Minibinder variants against a DUF6265 family protein

The target is a DUF6265 family protein from Flavihumibacter.

Target sequence: MKLYFFILVAFSLKQDTGPFEQLKQLEGCWQRIGTSVPEYEEWKIRDSFSMVGRMYKVNEGDTLVSEEILLIQNQQQVFYQAKTFNQPEQERVSFRLTGYQNGSYFFENPKHDFPRRIVYSFKGSDSLHAWIDAGDNNASTRVDFHFKRVK

Starting binder sequence: MKLSESEMKLLMAFVAWLKQRGASDEEIRRRGEAFVRQIAPLFEKYGGNVKEAVEKAIRLVFR

Modelled complex:
């Protein structure tokens, strides 16, 4: 029987947890650091292939939701889909996960005017650095957001 | 109501991007106002002044 070698080869093709499973570490609530009004990004897992993020501010007891994000796995691709506020008929702006490494996840849409790239970079379990840019490494068009986990 | 610090930084980045592409002052104002309504859709409803926010971003970006 010479099949044991093939079984070992198939087992060696076992992959690490996929990027969508890794992104489930977003679940919970993150408070943005350094803002004059409390700002939050809260993520809830919706099902095995999707999670929903909500961005909101709290001002004098009032909660103002500014954006909703749908993070979806479709087959082997992951999409970051933000609601656009320009149009009455909601058309989501979709950014595809193009890479991930060292706790950073890169979402791109080269056909969008601005931003063209969204990055989420986890710094351990309780710190998150996110940024957006034009996809050209120009620091003057980059905006950074720093968060700490609060739930 | 004022734009949040993150919203103002977003607007400044957009204005800088338009300047980099050679947009006219008129285009920057027009597109800047539309951008504010996109990123902060409740800003005007709660008393925010979109034109003033864009002019502030322009001043901060251009000098």
């Amino acid at each position: 029987m010479k099949l044991y070698f093939f079984i070992l080869v198939a087992f060696s093709l076992k992959q690490d947890t996929g990027p969508f499973e890794q992104l489930k570490q977003l679940e919970g609530c993150w408070q943005r650091i350094g803002t004059s009004v409390p700002e939050y990004e809260e993520w809830k897992i919706r099902d095995s292939f999707s999670m929903v993020g909500r961005m909101y501010k709290v001002n004098e007891g009032d909660t103002l939701v500014s954006e909703e994000i749908l993070l979806i796995q479709n087959q082997q691709q992951v999409f970051y889909q933000a609601k656009t506020f320009n149009q009455p008929e909601q058309e989501r702006v979709s950014f595809r996960l193009t890479g991930y490494q060292n706790g950073s996840y890169f979402f791109e849409n080269p056909k969008h005017d601005f931003p063209r790239r969204i990055v989420y970079s986890f710094k351990g379990s309780d710190s998150l650095h996110a940024w957006i840019d034009a996809g050209d490494n120009n620091a003057s068009t980059r905006v950074d957001f720093h968060f700490k986990r609060v739930k | 109501m004022k734009l949040s610090e993150s919203e103002m930084k977003l607007l400044m980045a957009f204005v800088a991007w338009l300047k980099q592409r050679g947009a006219s002052d008129e285009e920057i104002r027009r597109r800047g106002e539309a951008f504010v309504r996109q990123i902060a859709p409740l800003f005007e409803k709660y008393g925010g002044n979109v034109k003033e926010a864009v002019e502030k971003a322009i001043r901060l970006v251009f000098r």

All structures and changes in binding described here are computed predictions, and none is confirmed by measurement.

Variant 1. Q20R is predicted to tighten the binder's hold on the target. The starting design cannot be placed reliably, whereas R20, in helix 1, forms a salt bridge with target D136, lies against N138 and T141, and hydrogen-bonds to T141. A long, positive side chain probably anchors the helix to this acidic, polar loop. The variant becomes the parent sequence.

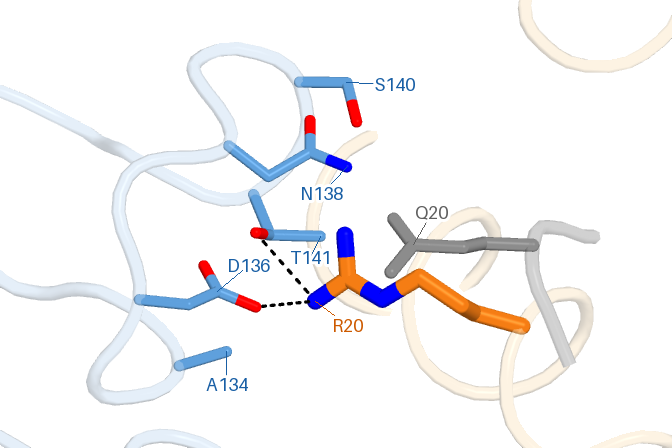
Q20R beside target D136, N138 and T141, with the old side chain in gray, the new one in orange and target residues in blue. Only one of the repeated predictions is pictured each time, with dashes for its possible hydrogen bonds; the discussion ignores those that don't recur across predictions.

Variant 2. R21Q+R31A gives a much worse predicted binder, with no dependable pose. In the parent, R21 in helix 1 sits near the like charge of target R116, while R31 in helix 2 forms a salt bridge with target D113. Losing that bridge is the likelier cause, but the replacements are not separated here. Neither is kept.

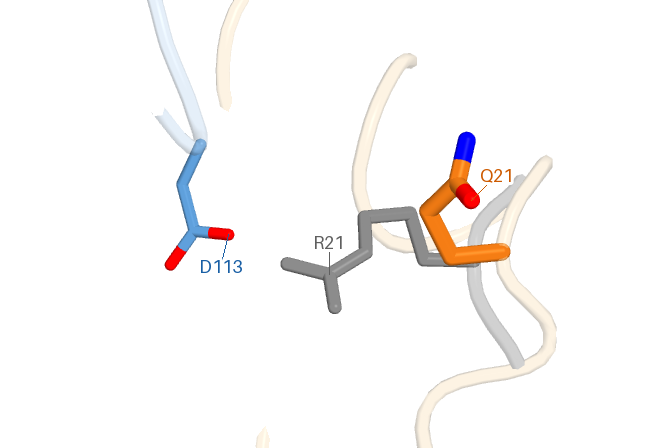
R21Q, with the variant overlaid on the parent's pose and target D113 shown.

Variant 3. Modelling W17Y suggests essentially unchanged binding. W17, in helix 1, rests against target D113, F114 and T141. Tyrosine keeps D113 and F114, exchanges T141 for A134, and hydrogen-bonds to R116 and the D113 backbone; elsewhere, binder Q38 loses contact with target T84. Either aromatic ring seems able to cover this patch, and the parent sequence stays.

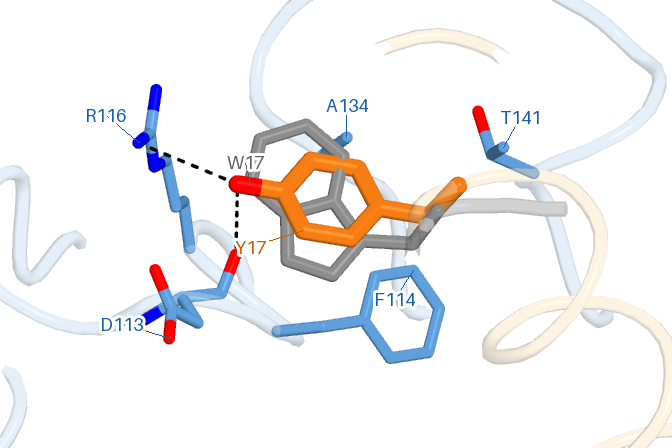
W17Y among target D113, F114, R116, A134 and T141.

Variant 4. For Y46L, the prediction is a large setback. Y46, in helix 3, only grazes target N59 and D62, yet with leucine the binder has no reliable placement. Such light contacts do not explain a loss of this size, and tyrosine is retained.

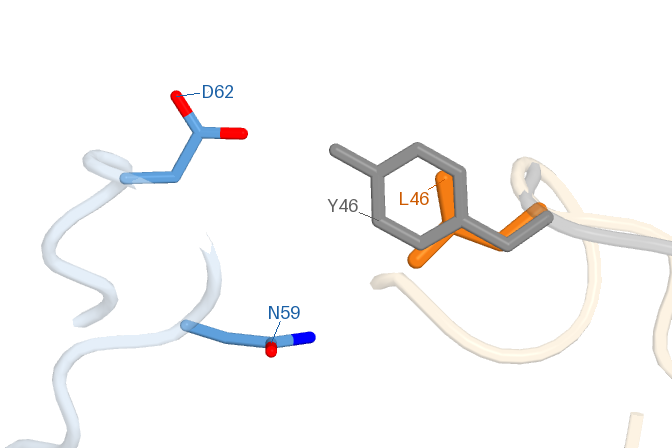
Y46L near target N59 and D62, with the variant overlaid on the parent's pose.

Variant 5. R20G loosens the predicted hold relative to the parent sequence, and the pose becomes uncertain. Glycine has no side chain to pair with target D136 or to reach N138 and T141, and it also tends to destabilize helices. R20 stays.

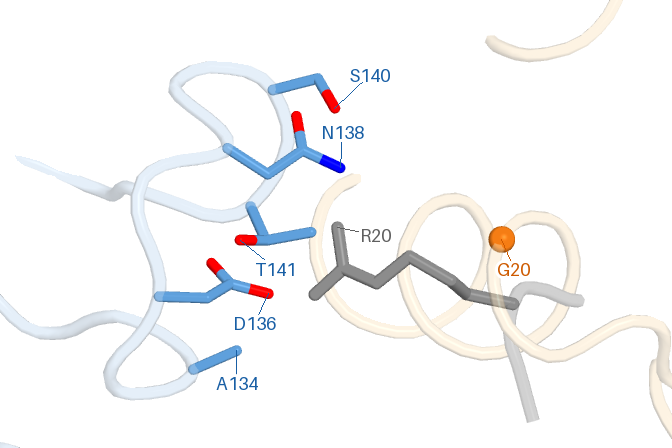
R20G beside target D136, N138 and T141.

Variant 6. L42H makes a much better binder in the prediction. L42, in helix 3, contacts target L64; histidine preserves this contact and adds a hydrogen bond to the V65 backbone. Nearby, binder P41 settles against target T84, and binder Q38 trades its packing there for a backbone hydrogen bond. A flat ring may seat this region better against the target's strands. This variant is the new parent.

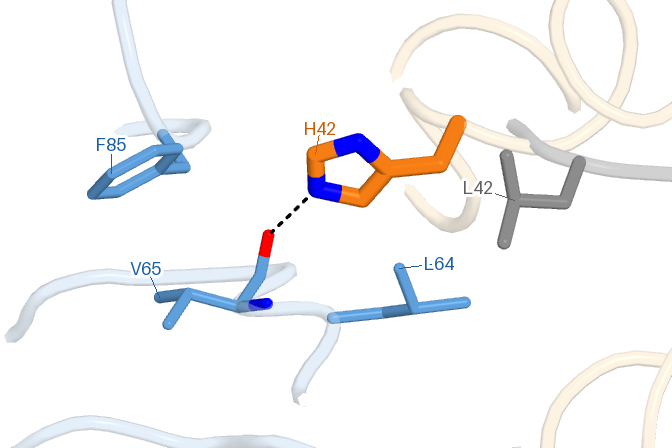
L42H near target L64, V65 and F85.

Variant 7. Calculations on L10I+W17Y suggest about the same binding. In helix 1, I10 meets the same hydrophobic strand residues as L10: target I132, V143 and F145. Y17 again exchanges target T141 for A134, and hydrogen-bonds to D113, including its backbone. Both replacements conserve the character of the side chain, which fits the outcome. The pair is not adopted.

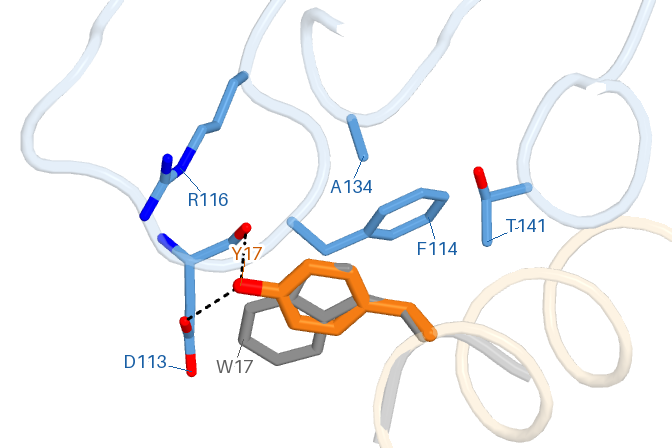
W17Y with target D113, F114, R116, A134 and T141.

Variant 8. L10I+H42F amounts to a predicted improvement. I10 touches target I132 and F145 but not V143. F42 gives up the histidine's hydrogen bond and spreads across target K57, L64, V65 and S66. The contact of binder F35 with target F114 and a hydrogen bond from binder Y46 to target D62 are lost. The broader ring contact is a plausible source of the gain, given variant 7, although neither replacement is tested alone. Both enter the parent sequence.

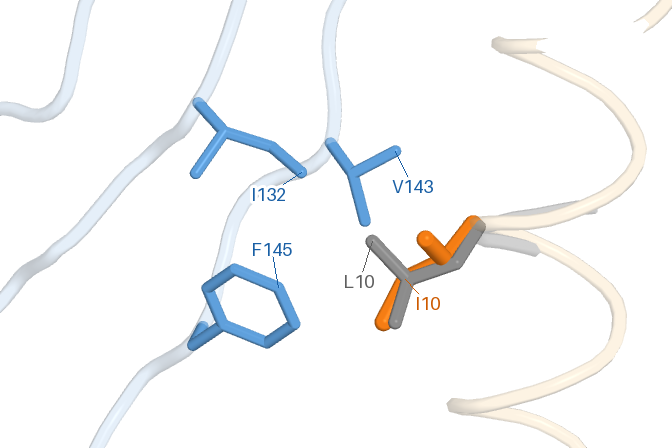
L10I beside target I132, V143 and F145.

Variant 9. A13Y is expected to leave the hold far looser, and no convincing pose emerges. A13, in helix 1, fits against target F114 and T141. The helix probably approaches too closely here to admit a bulky ring, so alanine is kept.

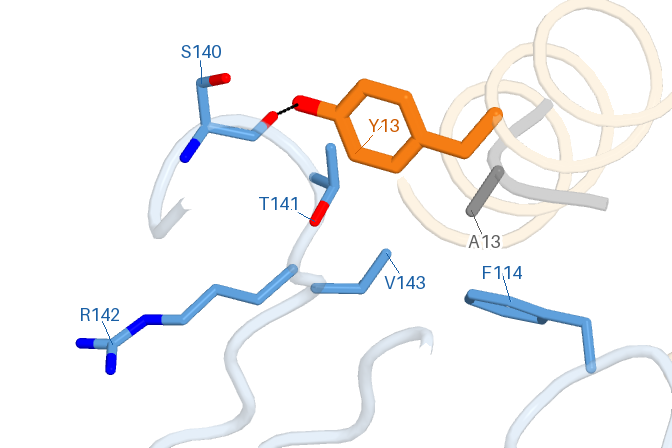
A13Y near target F114, S140, T141, R142 and V143.

Variant 10. I10T+R37P yields a much worse computed binder. Where I10 packs against target I132 and F145, the smaller, polar threonine only skims the hydrophobic patch. Position 37 brushes target T84 with either residue, but proline may disrupt helix 2. Binder S6 also trades its hydrogen bond to target E39 for contact with F145. Either replacement could be responsible, and both are dropped.

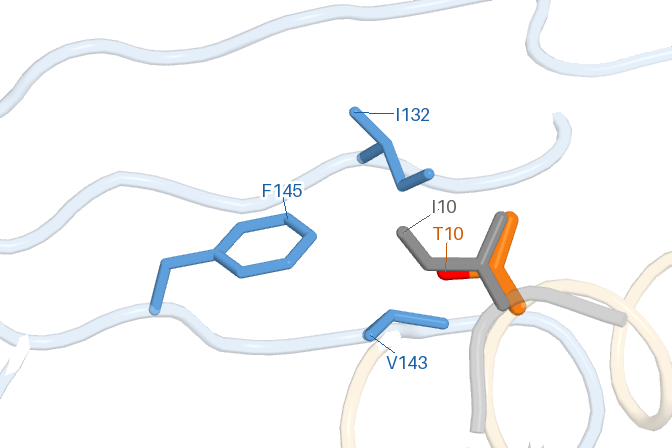
I10T beside target I132, V143 and F145.

Variant 11. Modelling F42R suggests far poorer binding, with the binder no longer placed reliably. Arginine removes the ring that covers target K57, L64, V65 and S66, and could bring a positive charge close to K57. With histidine and phenylalanine both favored, this site appears to prefer a ring to a flexible, charged chain. F42 stays.

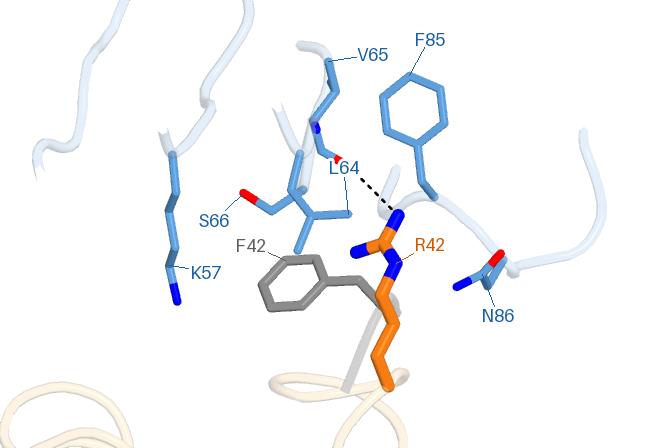
F42R among target K57, L64, V65 and S66.

Variant 12. The computed result for R20Q+Q38M is a setback. Q20 hydrogen-bonds to target N138 and S140 but lacks arginine's bridge to D136 and its bond to T141. In helix 2, M38 loses the backbone hydrogen bond to target T84, and binder F42 slips off target K57 and S66. The result agrees with the earlier preference for R20, though Q38M may contribute. The parent is unchanged.

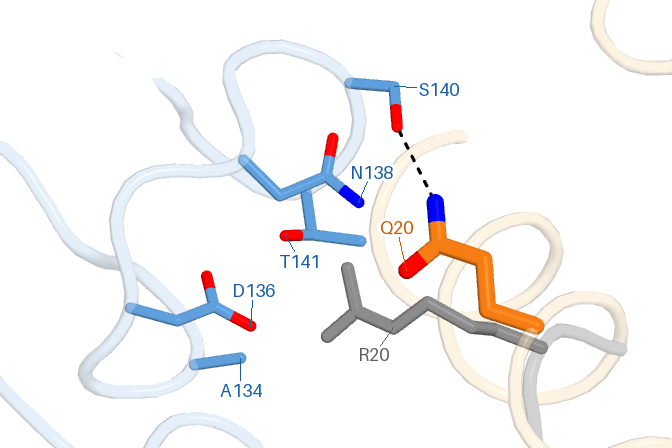
R20Q beside target D136, N138, S140 and T141.

Variant 13. F14M leaves the modelled hold much looser. Both residues at this helix 1 position contact target F114, but binder F42 loses target K57 and S66. The local contacts do not account for the drop; the shape of the phenyl ring may help position the helices. F14 is retained.

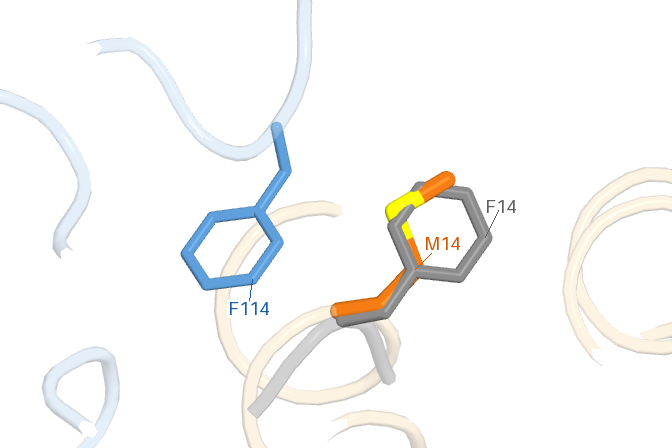
F14M next to target F114.

Variant 14. F14W+I39R is predicted to make a much worse binder. W14 keeps target F114 and adds D113. In helix 2, R39 forms a salt bridge with target E67, where I39 only brushes S66. Despite these additions, binder F42 again loses target K57 and S66. A larger ring or a new charge may disturb the packing of the helices, but the two effects cannot be separated. Neither replacement is kept.

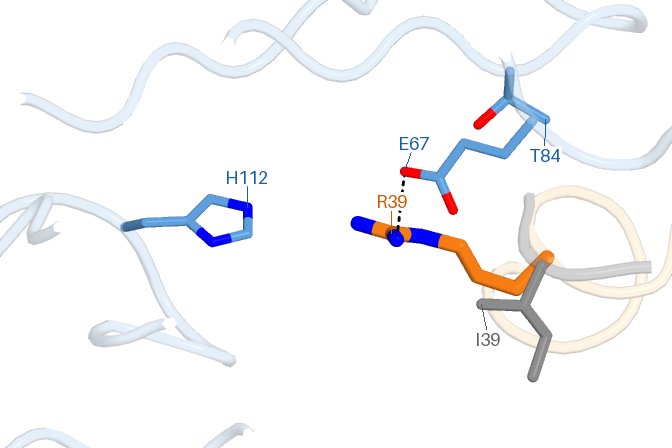
I39R near target E67, T84 and H112.

Variant 15. Calculations on W17R suggest much poorer binding and give no trustworthy pose. In the current parent, W17 lies against target D113, F114, R116 and A134. Since tyrosine is tolerated, the site probably needs an aromatic face, and arginine may also be repelled by R116. W17 stays.

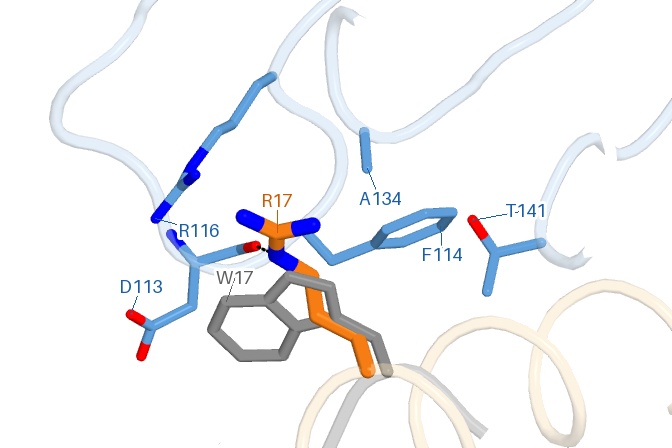
W17R among target D113, F114, R116, A134 and T141.

Variant 16. E7D comes out as a predicted setback. Both acids, in helix 1, form a salt bridge with target K57. Binder Y46 regains its hydrogen bond to target D62, but F42 loses target K57 and S66. The shorter aspartate may hold the bridge in a geometry less suited to the nearby ring, and it is also less favorable in helices. E7 is kept.

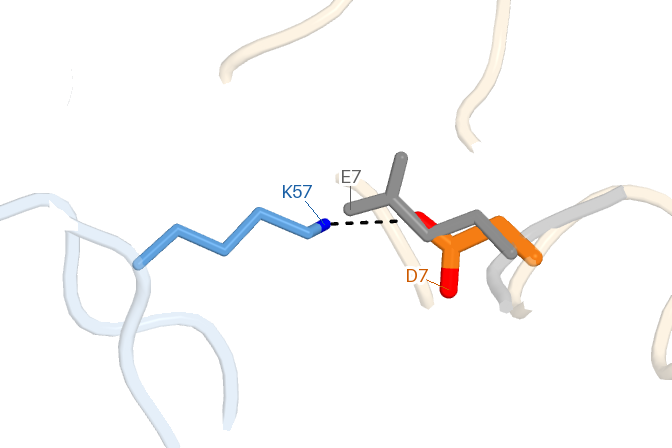
E7D next to target K57.

Variant 17. R21Q leaves the predicted hold about as it was. Glutamine removes the like charge near target R116 and makes no lasting contact of its own. This points to R31A as the cause of the loss in variant 2, although the parent differs and R31A is not tested alone. R21 remains.

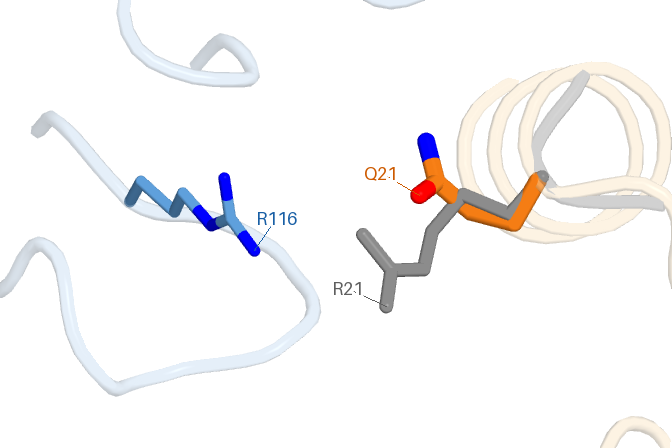
R21Q near target R116.

Variant 18. E7K gives a far worse binder in the model. Lysine loses the salt bridge with target K57, which probably repels it, and finds no stable partner. Binder F35 regains target F114, but S6, P41 and F42 lose their contacts with target E39, S66 and K57, respectively. The replacement is discarded.

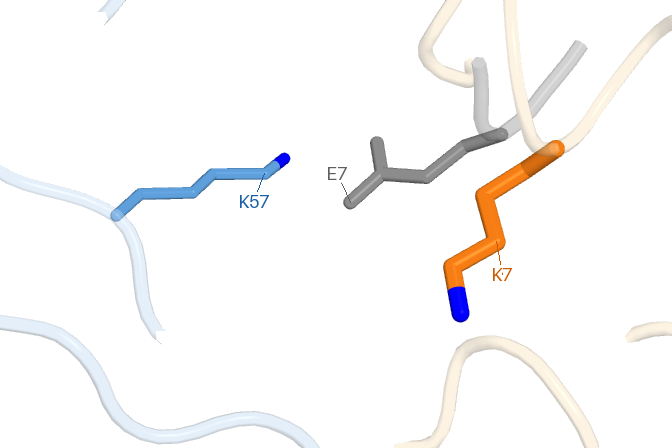
E7K near target K57.

Variant 19. Modelling I10E suggests much poorer binding. Glutamate still reaches target I132 and F145, so the contacts alone do not show why. The likely cost is burying a charge against a hydrophobic surface that offers no compensating partner. I10 is retained.

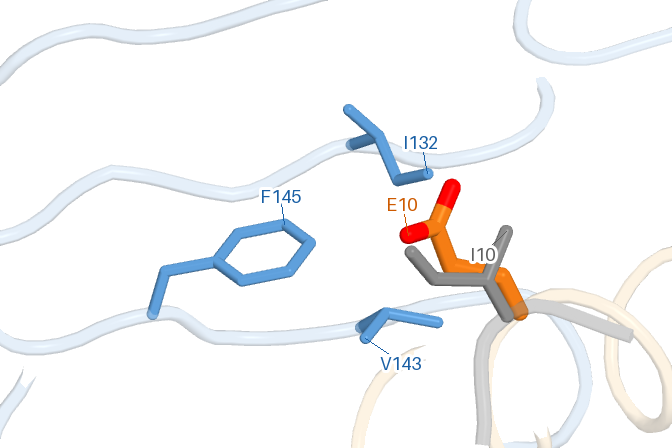
I10E beside target I132, V143 and F145.

The best design is variant 8, which carries L10I+Q20R+L42F relative to the start. It has a confidently modelled interface and is predicted to bind far better than the starting design.

Final binder sequence: MKLSESEMKILMAFVAWLKRRGASDEEIRRRGEAFVRQIAPFFEKYGGNVKEAVEKAIRLVFR

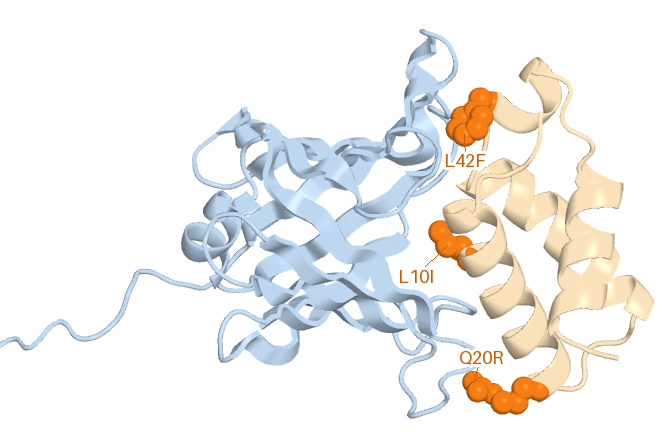
The final complex, with the target in pale blue, the binder in pale orange and side chains that differ from the start as orange spheres.

For this target, the predictions favor a first helix with a hydrophobic center and charged anchors on either side. In the center, binder position 10 suits isoleucine or leucine against target I132 and F145. Around target F114, position 13 suits a small residue, 14 phenylalanine, and 17 tryptophan or tyrosine. The anchors are E7, paired with target K57, and R20, paired with target D136. Beyond this helix, the predictions favor a ring at 42 over target L64 and its neighbors, most likely phenylalanine, and tyrosine at 46. The bridge from R31 to target D113 also appears worth keeping, while position 21 accepts arginine or glutamine.

The predictions disfavor a charge at 10, arginine at 17 or 42, bulk at 13, methionine at 14, leucine at 46, a shorter or positive side chain at 7, and loss of the arginine at 20. Added hydrogen bonds or salt bridges do not by themselves improve predicted binding, and several poorer variants share a loss of F42 contact with target K57 and S66.